# Minibinder design against a Bacteroidales FHA domain-containing protein

The target is an FHA domain-containing protein from Bacteroidales.

Target sequence: MPDEIVAPVAATEEEWYDEDEIPCCTLRPISLPSEREMTEKVYDEGAEVYLSRQNTVSHDTTIDDEEQACLFFSDGHWFIEDRSSDNSTYVHAGAGIKLEPGDIIRMGDRLFEFNIKSRKQ

Starting binder sequence: SIFLEKLRNPDKRETVVTKKGITIITEISTIELEDGETLTIIITTIIFPDGEVWANMRRQITKNN

Folding the sequences together gives this model.
Amino acid sequence: MPDEIVAPVAATEEEWYDEDEIPCCTLRPISLPSEREMTEKVYDEGAEVYLSRQNTVSHDTTIDDEEQACLFFSDGHWFIEDRSSDNSTYVHAGAGIKLEPGDIIRMGDRLFEFNIKSRKQ
Amino acid sequence: SIFLEKLRNPDKRETVVTKKGITIITEISTIELEDGETLTIIITTIIFPDGEVWANMRRQITKNN
């Protein structure tokens, strides 16, 4: 029977999640003064979002082209895990890895503003 | 949850302060998973002299045995 603890999300102990119940998250790349303004990207991939150059800032070679980071939803909160080979994913401000709307994330040399987007608008 | 518990109370914590006054805190925790695997969580916090704080987390899964 299907009552095992295996969940469709990254969370392992506290509750089962349906992917439709997980809010989307967004990243807005912070443009340098010499750059065109870059727009917010919405990630609607469920409990785990794997980030690379291609799905963040495709021309920024400081971001890993295969695996830079993983955004994951666990225990009712978003977190970010660095997966880069050079340990280049950081969160600005406070206790670190638990993300709140408006937090600043650094991946490579690029800054991003993190936000959460409700599925029910 | 055991994940949040480990974030609040890591298994190991080491702190280094550099000559320039930068504080580096490394916290390491392990969690036994159901599949005979171990999840290792490594959190690095960097505190600059002006009070700016940056944090990094890595997760590693290793197989027992």
């Amino acid at each position: 029977m299907p009552d095992e603890i295996v969940a469709p999300v990254a969370a392992t102990e506290e509750e089962w999640y349906d992917e439709d119940e997980i809010p989307c998250c967004t990243l807005r790349p912070i443009s340098l003064p010499s750059e065109r303004e870059m727009t917010e990207k919405v990630y609607d991939e469920g409990a785990e979002v794997y980030l690379s150059r291609q799905n963040t800032v495709s021309h920024d070679t400081t971001i890993d082209d295969e695996e830079q980071a993983c955004l994951f939803f666990s225990d009712g909160h978003w977190f970010i895990e660095d997966r880069s080979s050079d340990n280049s994913t950081y969160v600005h401000a406070g206790a670190g890895i638990k993300l709140e709307p408006g937090d600043i994330i650094r991946m490579g040399d690029r800054l991003f503003e993190f936000n959460i987007k409700s599925r029910k608008q | 949850s055991i994940f949040l518990e480990k974030l609040r109370n890591p298994d190991k914590r080491e702190t280094v302060v550099t000559k320039k006054g930068i504080t580096i805190i490394t916290e390491i925790s392990t969690i036994e998973l159901e599949d005979g695997e171990t999840l290792t969580i490594i959190i690095t916090t960097i505190i600059f002299p002006d009070g700016e704080v940056w944090a990094n987390m890595r997760r590693q899964i290793t197989k027992n045995n």

Every structure and outcome here comes from computation, not from laboratory measurement.

## The binder's fourth strand and first helix

Under Met57His, the predicted affinity of the binder moves downward. In the starting design, our first baseline, Met57 sits on the fourth strand, packs against target Phe72, Phe79 and Ile97, and makes a backbone hydrogen bond with target Asp82. The mutant has no reliable modelled placement on the target. A polar ring probably suits this greasy patch poorly, and Met57 stays.

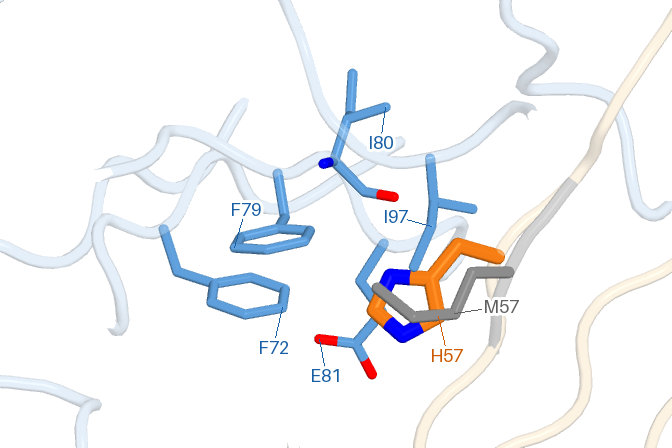
Met57His laid onto the baseline pose near target Phe72, Phe79 and Ile97, with the old side chain gray, the new one orange and target residues blue. Throughout, dashed lines are the polar contacts of just the one model drawn; the text counts only contacts that most of the models share.

When Ile2Leu + Leu4Glu is introduced, the predicted complex is about as tight as the baseline. Both positions are in the binder's first helix, and position 2 makes no lasting target contact with either side chain. Leu4 rests against target Asp75, whereas Glu4 reaches target Phe79 but puts a negative charge near Asp75. The new packing and the repulsion may cancel. Neither swap is kept.

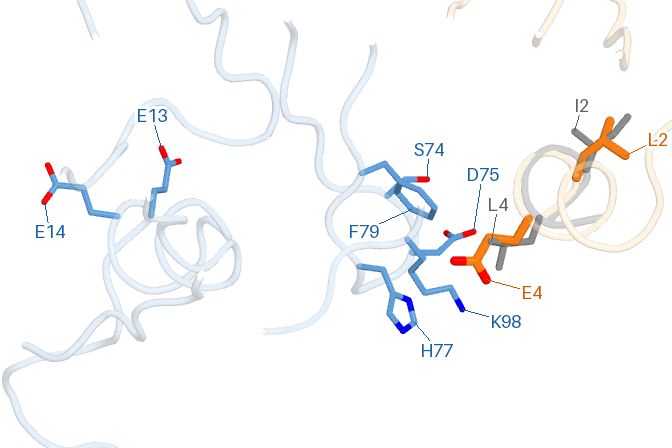
Ile2Leu + Leu4Glu, with target residues including Asp75 and Phe79.

If Glu52Asp + Arg58Met is made, the binder is expected to bind worse. On the fourth strand, Glu52 lies against target His92, while Arg58 forms a salt bridge with target Asp82 and hydrogen bonds with Asn87 and the Ser84 backbone. The mutant's position is uncertain. Methionine cannot supply those polar bonds, but the shorter Asp52 could also be responsible. Both swaps are dropped.

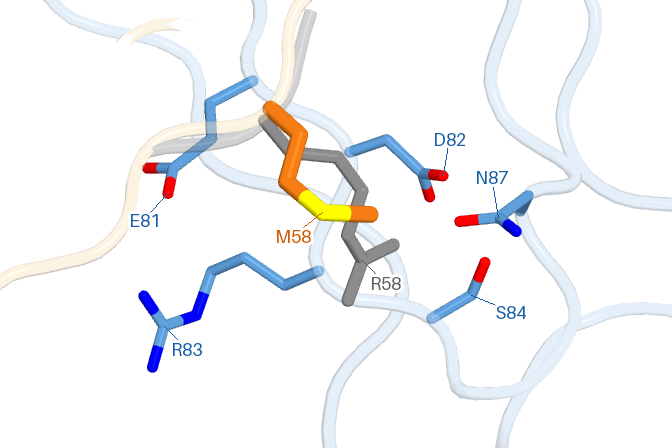
Arg58Met laid onto the baseline pose, beside target Asp82, Ser84 and Asn87.

The Leu4Met mutant's predicted affinity for the target increases. Met4 keeps leucine's contact with target Asp75 and adds one with Phe79, while binder Phe3 picks up target Ser74. Like glutamate, methionine reaches the aromatic ring, but it brings no charge to Asp75, which may explain the gain. This mutant becomes the baseline.

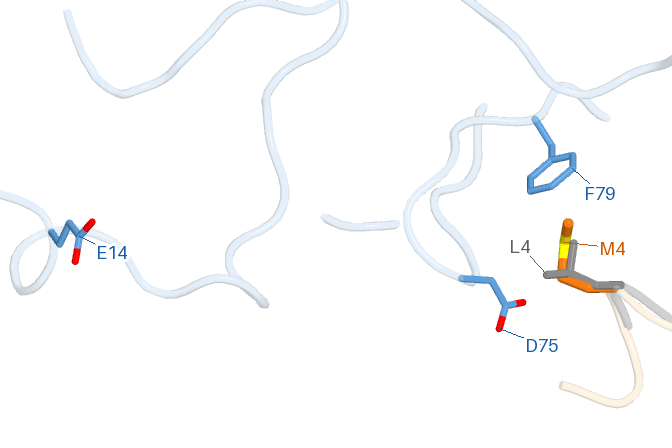
Leu4Met, with target Glu14, Asp75 and Phe79.

Once Val53Thr + Arg58Lys is in the sequence, computed affinity is higher. Thr53, on the fourth strand, retains valine's packing and backbone hydrogen bond with target Ala93. Lys58 preserves the salt bridge to target Asp82 and the bonds to Ser84 and Asn87. Elsewhere, binder Glu52 regains its contact with target His92, and binder Phe3 loses target Ser74. These small shifts do not clearly explain the gain, and neither swap can be credited alone. Both enter the baseline.

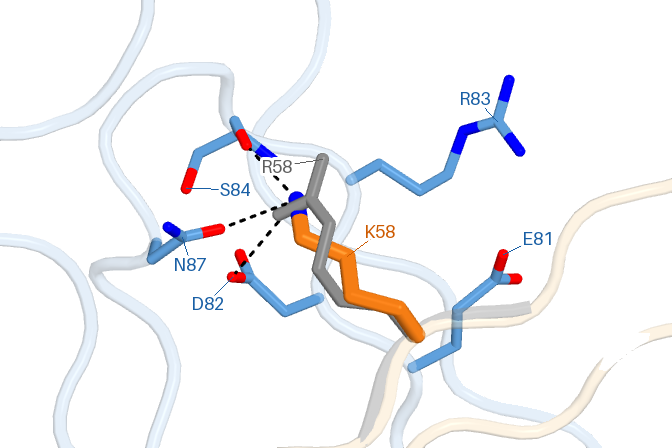
Arg58Lys, with the previous binder laid onto the new pose, near target Asp82, Ser84 and Asn87.

## Along the strand that pairs with the target

Arg59Lys in the binder greatly weakens predicted binding. Arg59 lies against target Phe72 and Glu81 and forms a salt bridge with the latter. With lysine, no dependable binding arrangement emerges. The charge is the same, so the likely loss is arginine's flat guanidinium group, which can rest on a ring while bonding to a carboxylate. Arg59 stays.

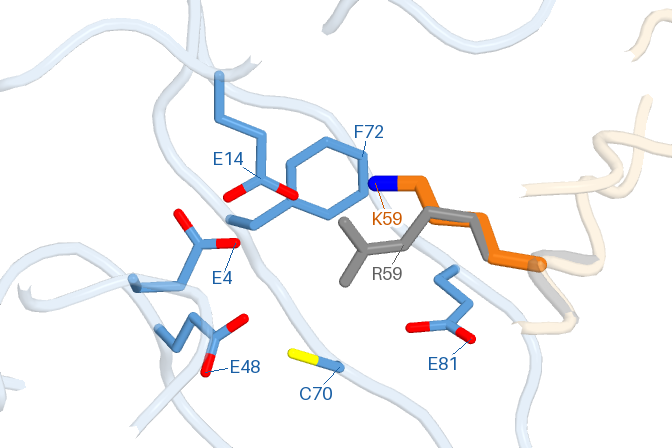
Arg59Lys laid onto the baseline pose, with target Glu48, Phe72 and Glu81.

Under Met57Leu, modelled affinity moves sharply downward. Methionine's contacts with target Phe72, Phe79 and Ile97 give way to a complex too uncertain to interpret. Leucine is also hydrophobic, so greasiness alone does not guarantee a fit. Its branched shape may be awkward in this particular baseline, which remains unchanged.

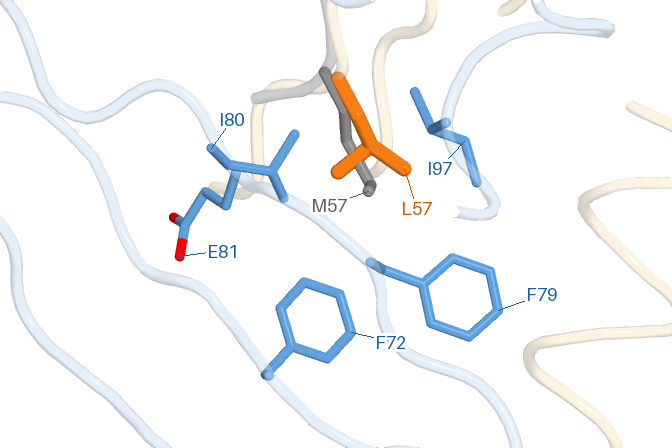
Met57Leu laid onto the baseline pose, among target Phe72, Phe79 and Ile97.

When Met57Leu + Arg59Lys is introduced, the predicted complex is far weaker. The swaps alter two binder side chains that touch target Phe72, including the one that pairs with Glu81, and the mutant cannot be placed with confidence. Each is already damaging alone on this baseline, and neither rescues the other. The pair is discarded.

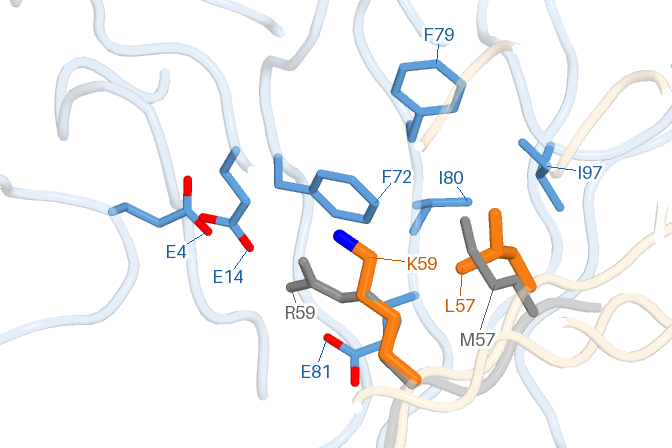
Met57Leu + Arg59Lys laid onto the baseline pose, near target Phe72, Phe79, Glu81 and Ile97.

If Glu52Asn is made, the binder is predicted to bind much worse. Glu52's one target contact is with His92, yet replacing it leaves the whole pose in doubt. Asparagine and the earlier aspartate are both one carbon shorter than glutamate, so reach may matter, although lost charge could contribute here. Glu52 is retained.

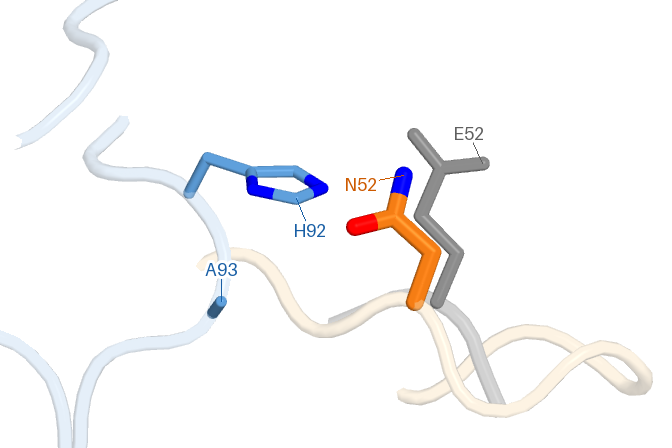
Glu52Asn laid onto the baseline pose, beside target His92 and Ala93.

The Ala55Val + Met57Phe mutant's computed affinity decreases steeply. Binder Ala55 makes a backbone hydrogen bond with target Val91 and sits against Gly96, while Met57 occupies the patch around target Phe72. No trustworthy pose remains. Both replacements are bulkier and might push the paired strands apart, but their effects cannot be separated. Neither is kept.

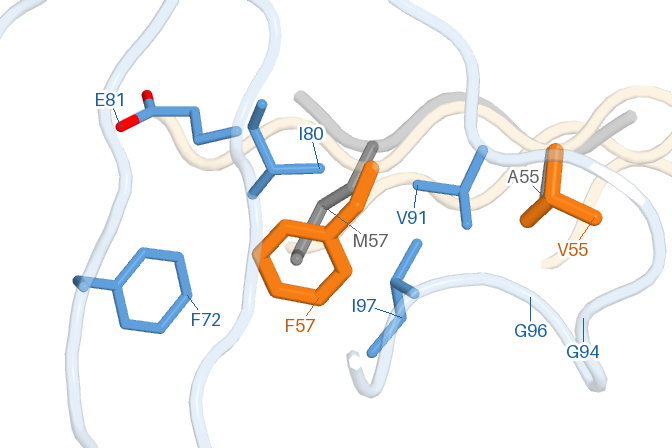
Ala55Val + Met57Phe laid onto the baseline pose, with target Phe72, Val91, Gly96 and Ile97.

## The binder's first three strands

Once Thr18Asp + Ser29Gly is in the sequence, predicted affinity is higher. These positions lie on the binder's first and second strands, and neither touches the target consistently before or after. Contacts therefore offer no explanation, though an indirect effect on the binder's fold is possible. Both swaps join the baseline.

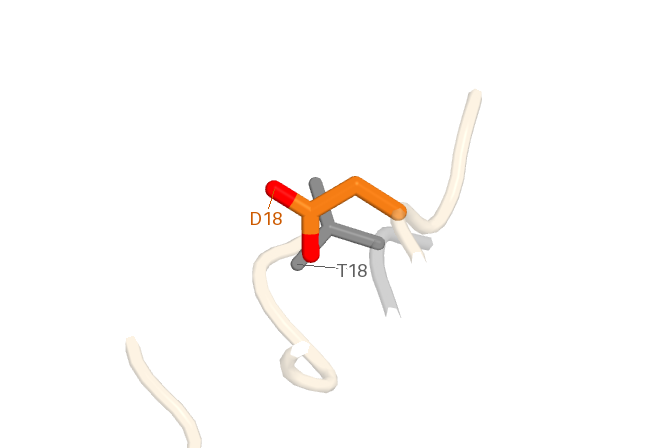
Thr18Asp, with no target residue close enough to be drawn.

Ile46Leu in the binder leaves predicted binding essentially as it is. From the third strand, either side chain packs against target Tyr90. The two are equal in size and similarly hydrophobic, so the ring seems to accept either branching pattern. The baseline keeps Ile46.

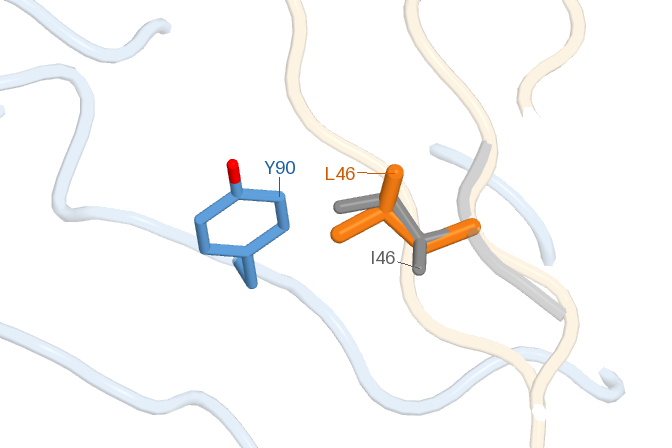
Ile46Leu beside target Tyr90.

## Around the target's aromatic residues and Asp75

Under Phe3Met + Met57Leu, expected affinity moves far downward. Binder Phe3 in the helix and Met57 on the strand both press on target Phe72 and Phe79, and changing them together leaves no convincing placement. Losing the Phe3 ring may loosen this aromatic cluster, but Met57Leu has already lowered predicted affinity without it, so the blame is unclear. Both swaps are dropped.

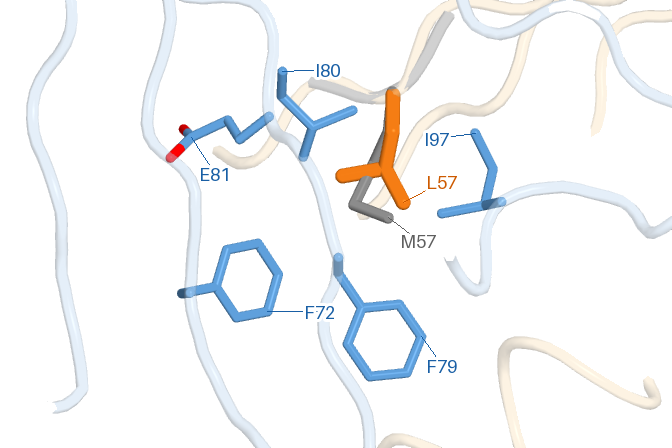
Met57Leu from this pair, laid onto the baseline pose near target Phe72, Phe79 and Ile97.

When Trp54Leu is introduced, the modelled complex is much weaker. Trp54, on the fourth strand, spreads across target Tyr90, Val91, His92, Arg106 and Leu111. The mutant has no well-defined pose. Leucine is probably too small to cover this surface, and it lacks an aromatic face to offer the neighboring rings and arginine. Trp54 stays.

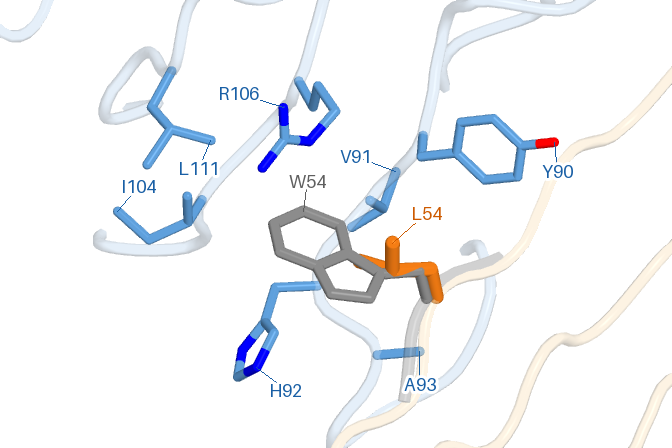
Trp54Leu laid onto the baseline pose, with target Tyr90, Val91, His92, Arg106 and Leu111.

If Ser1Met is made, the binder is expected to bind far worse. Ser1, just ahead of the helix, hydrogen bonds to target Asp75, while the mutant's placement is unresolved. Methionine has no hydroxyl to offer a carboxylate, which suggests a cause, although one bond at a chain end hardly explains so large a drop. Ser1 is retained.

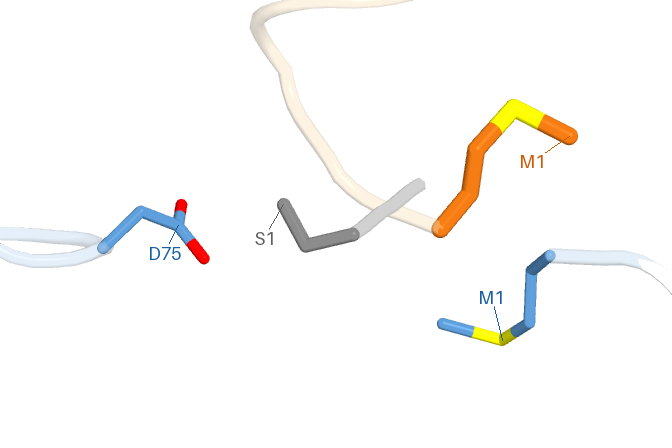
Ser1Met laid onto the baseline pose, near target Met1 and Asp75.

The Met4Phe + Ala55Val mutant's predicted affinity decreases greatly. In the baseline, Met4 packs against target Asp75 and Phe79, and Ala55 bonds to the target Val91 backbone. The mutant's contacts cannot be read reliably. Both mutants carrying Val55 fare badly, hinting at limited room there, but a rigid ring at position 4 could also be at fault. Neither swap is kept.

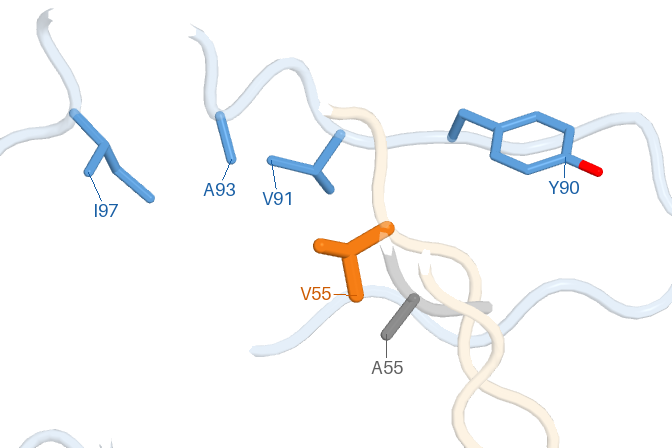
Ala55Val, with target Tyr90, Val91, Ala93 and Ile97.

Once Met57Asn is in the sequence, computed affinity is much lower. A short amide replaces the side chain that lies on target Phe72, Phe79 and Ile97, and the binder finds no credible position. Together with histidine, this suggests that the patch disfavors polar groups. The baseline stands.

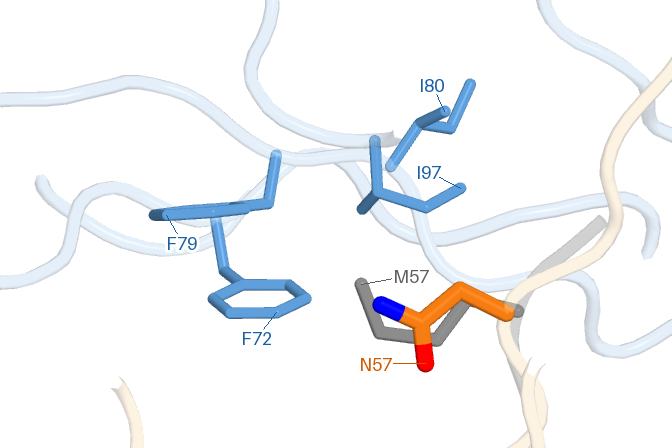
Met57Asn laid onto the baseline pose, among target Phe72, Phe79 and Ile97.

Ile46Leu + Met57Leu in the binder strengthens predicted binding. Leu46 still rests on target Tyr90. Leu57 keeps target Phe72, Ile97 and the backbone bond with Asp82, but trades Phe79 for Ile80. Binder Met4 shifts from target Phe79 to Lys98, Arg59 gains a backbone hydrogen bond to target Glu81, and Lys58 loses its bond to target Ser84.

Alone, Ile46Leu is neutral, and Met57Leu is strongly unfavorable on an earlier baseline, so leucine's fit at 57 apparently depends on its surroundings. Leu46 may help it settle, though Asp18 and Gly29 have also arrived since that single swap. Both leucines are kept.

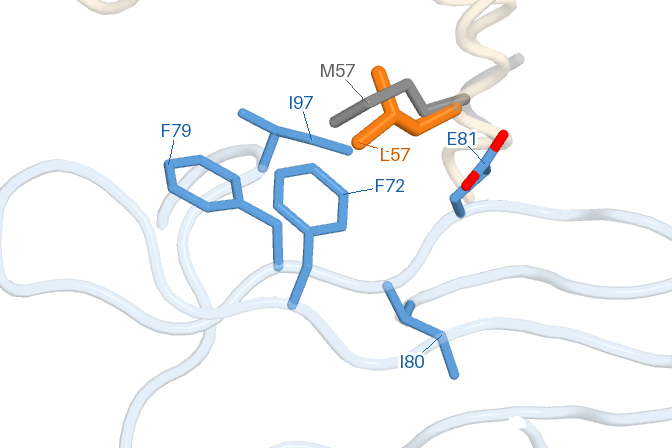
Met57Leu from this pair, with target Phe72, Phe79, Ile80 and Ile97.

## What the target asks of a binder

This last mutant is the best design overall, with a confidently modelled interface and far stronger predicted binding than the start. It carries Leu4Met + Thr18Asp + Ser29Gly + Ile46Leu + Val53Thr + Met57Leu + Arg58Lys.

Final binder sequence: SIFMEKLRNPDKRETVVDKKGITIITEIGTIELEDGETLTIIITTLIFPDGETWANLKRQITKNN

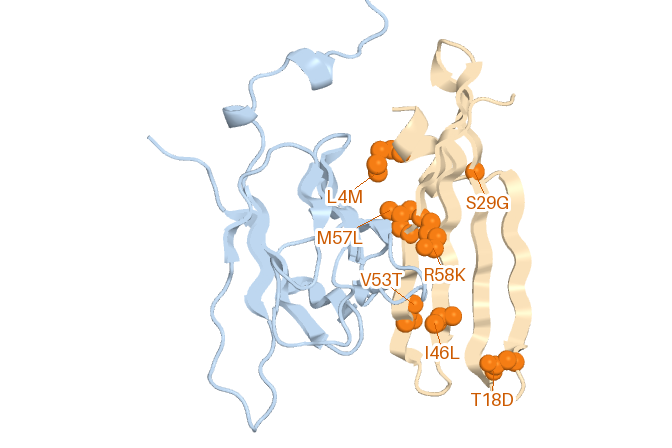
The whole final complex, with the target pale blue, the binder pale orange and side chains that differ from the start as orange spheres.

The predictions favor a binder whose fourth strand pairs with the target, using backbone bonds from positions 53, 55, 57 and 59 to target Ala93, Val91, Asp82 and Glu81. Along that strand, they favor glutamate at 52 beside target His92, a broad tryptophan at 54 over target Tyr90 and Arg106, and probably a small residue at 55. Binder Asn56, never varied, bonds to target Asp82 and the Thr89 backbone.

Position 57 suits an aliphatic side chain against target Phe72 and Ile97: methionine, or leucine in the company of Leu46. A positive charge at 58, from lysine or arginine, complements target Asp82. At 59 the preference is for arginine, which in the final model lies on target Phe72 and forms salt bridges with both Glu48 and Glu81.

Beyond that strand, the favored design has serine at 1 for target Asp75, a flexible, uncharged methionine at 4, Phe3 and Leu7 against target Phe79, and an aliphatic residue at 46 on target Tyr90.

The predictions argue against polar residues at 57, shorter side chains at 52 or 54, methionine at 1 and lysine at 59. Added bulk at 55 is suspect, though never tested alone. Even a conservative swap is best judged in the full sequence that will carry it.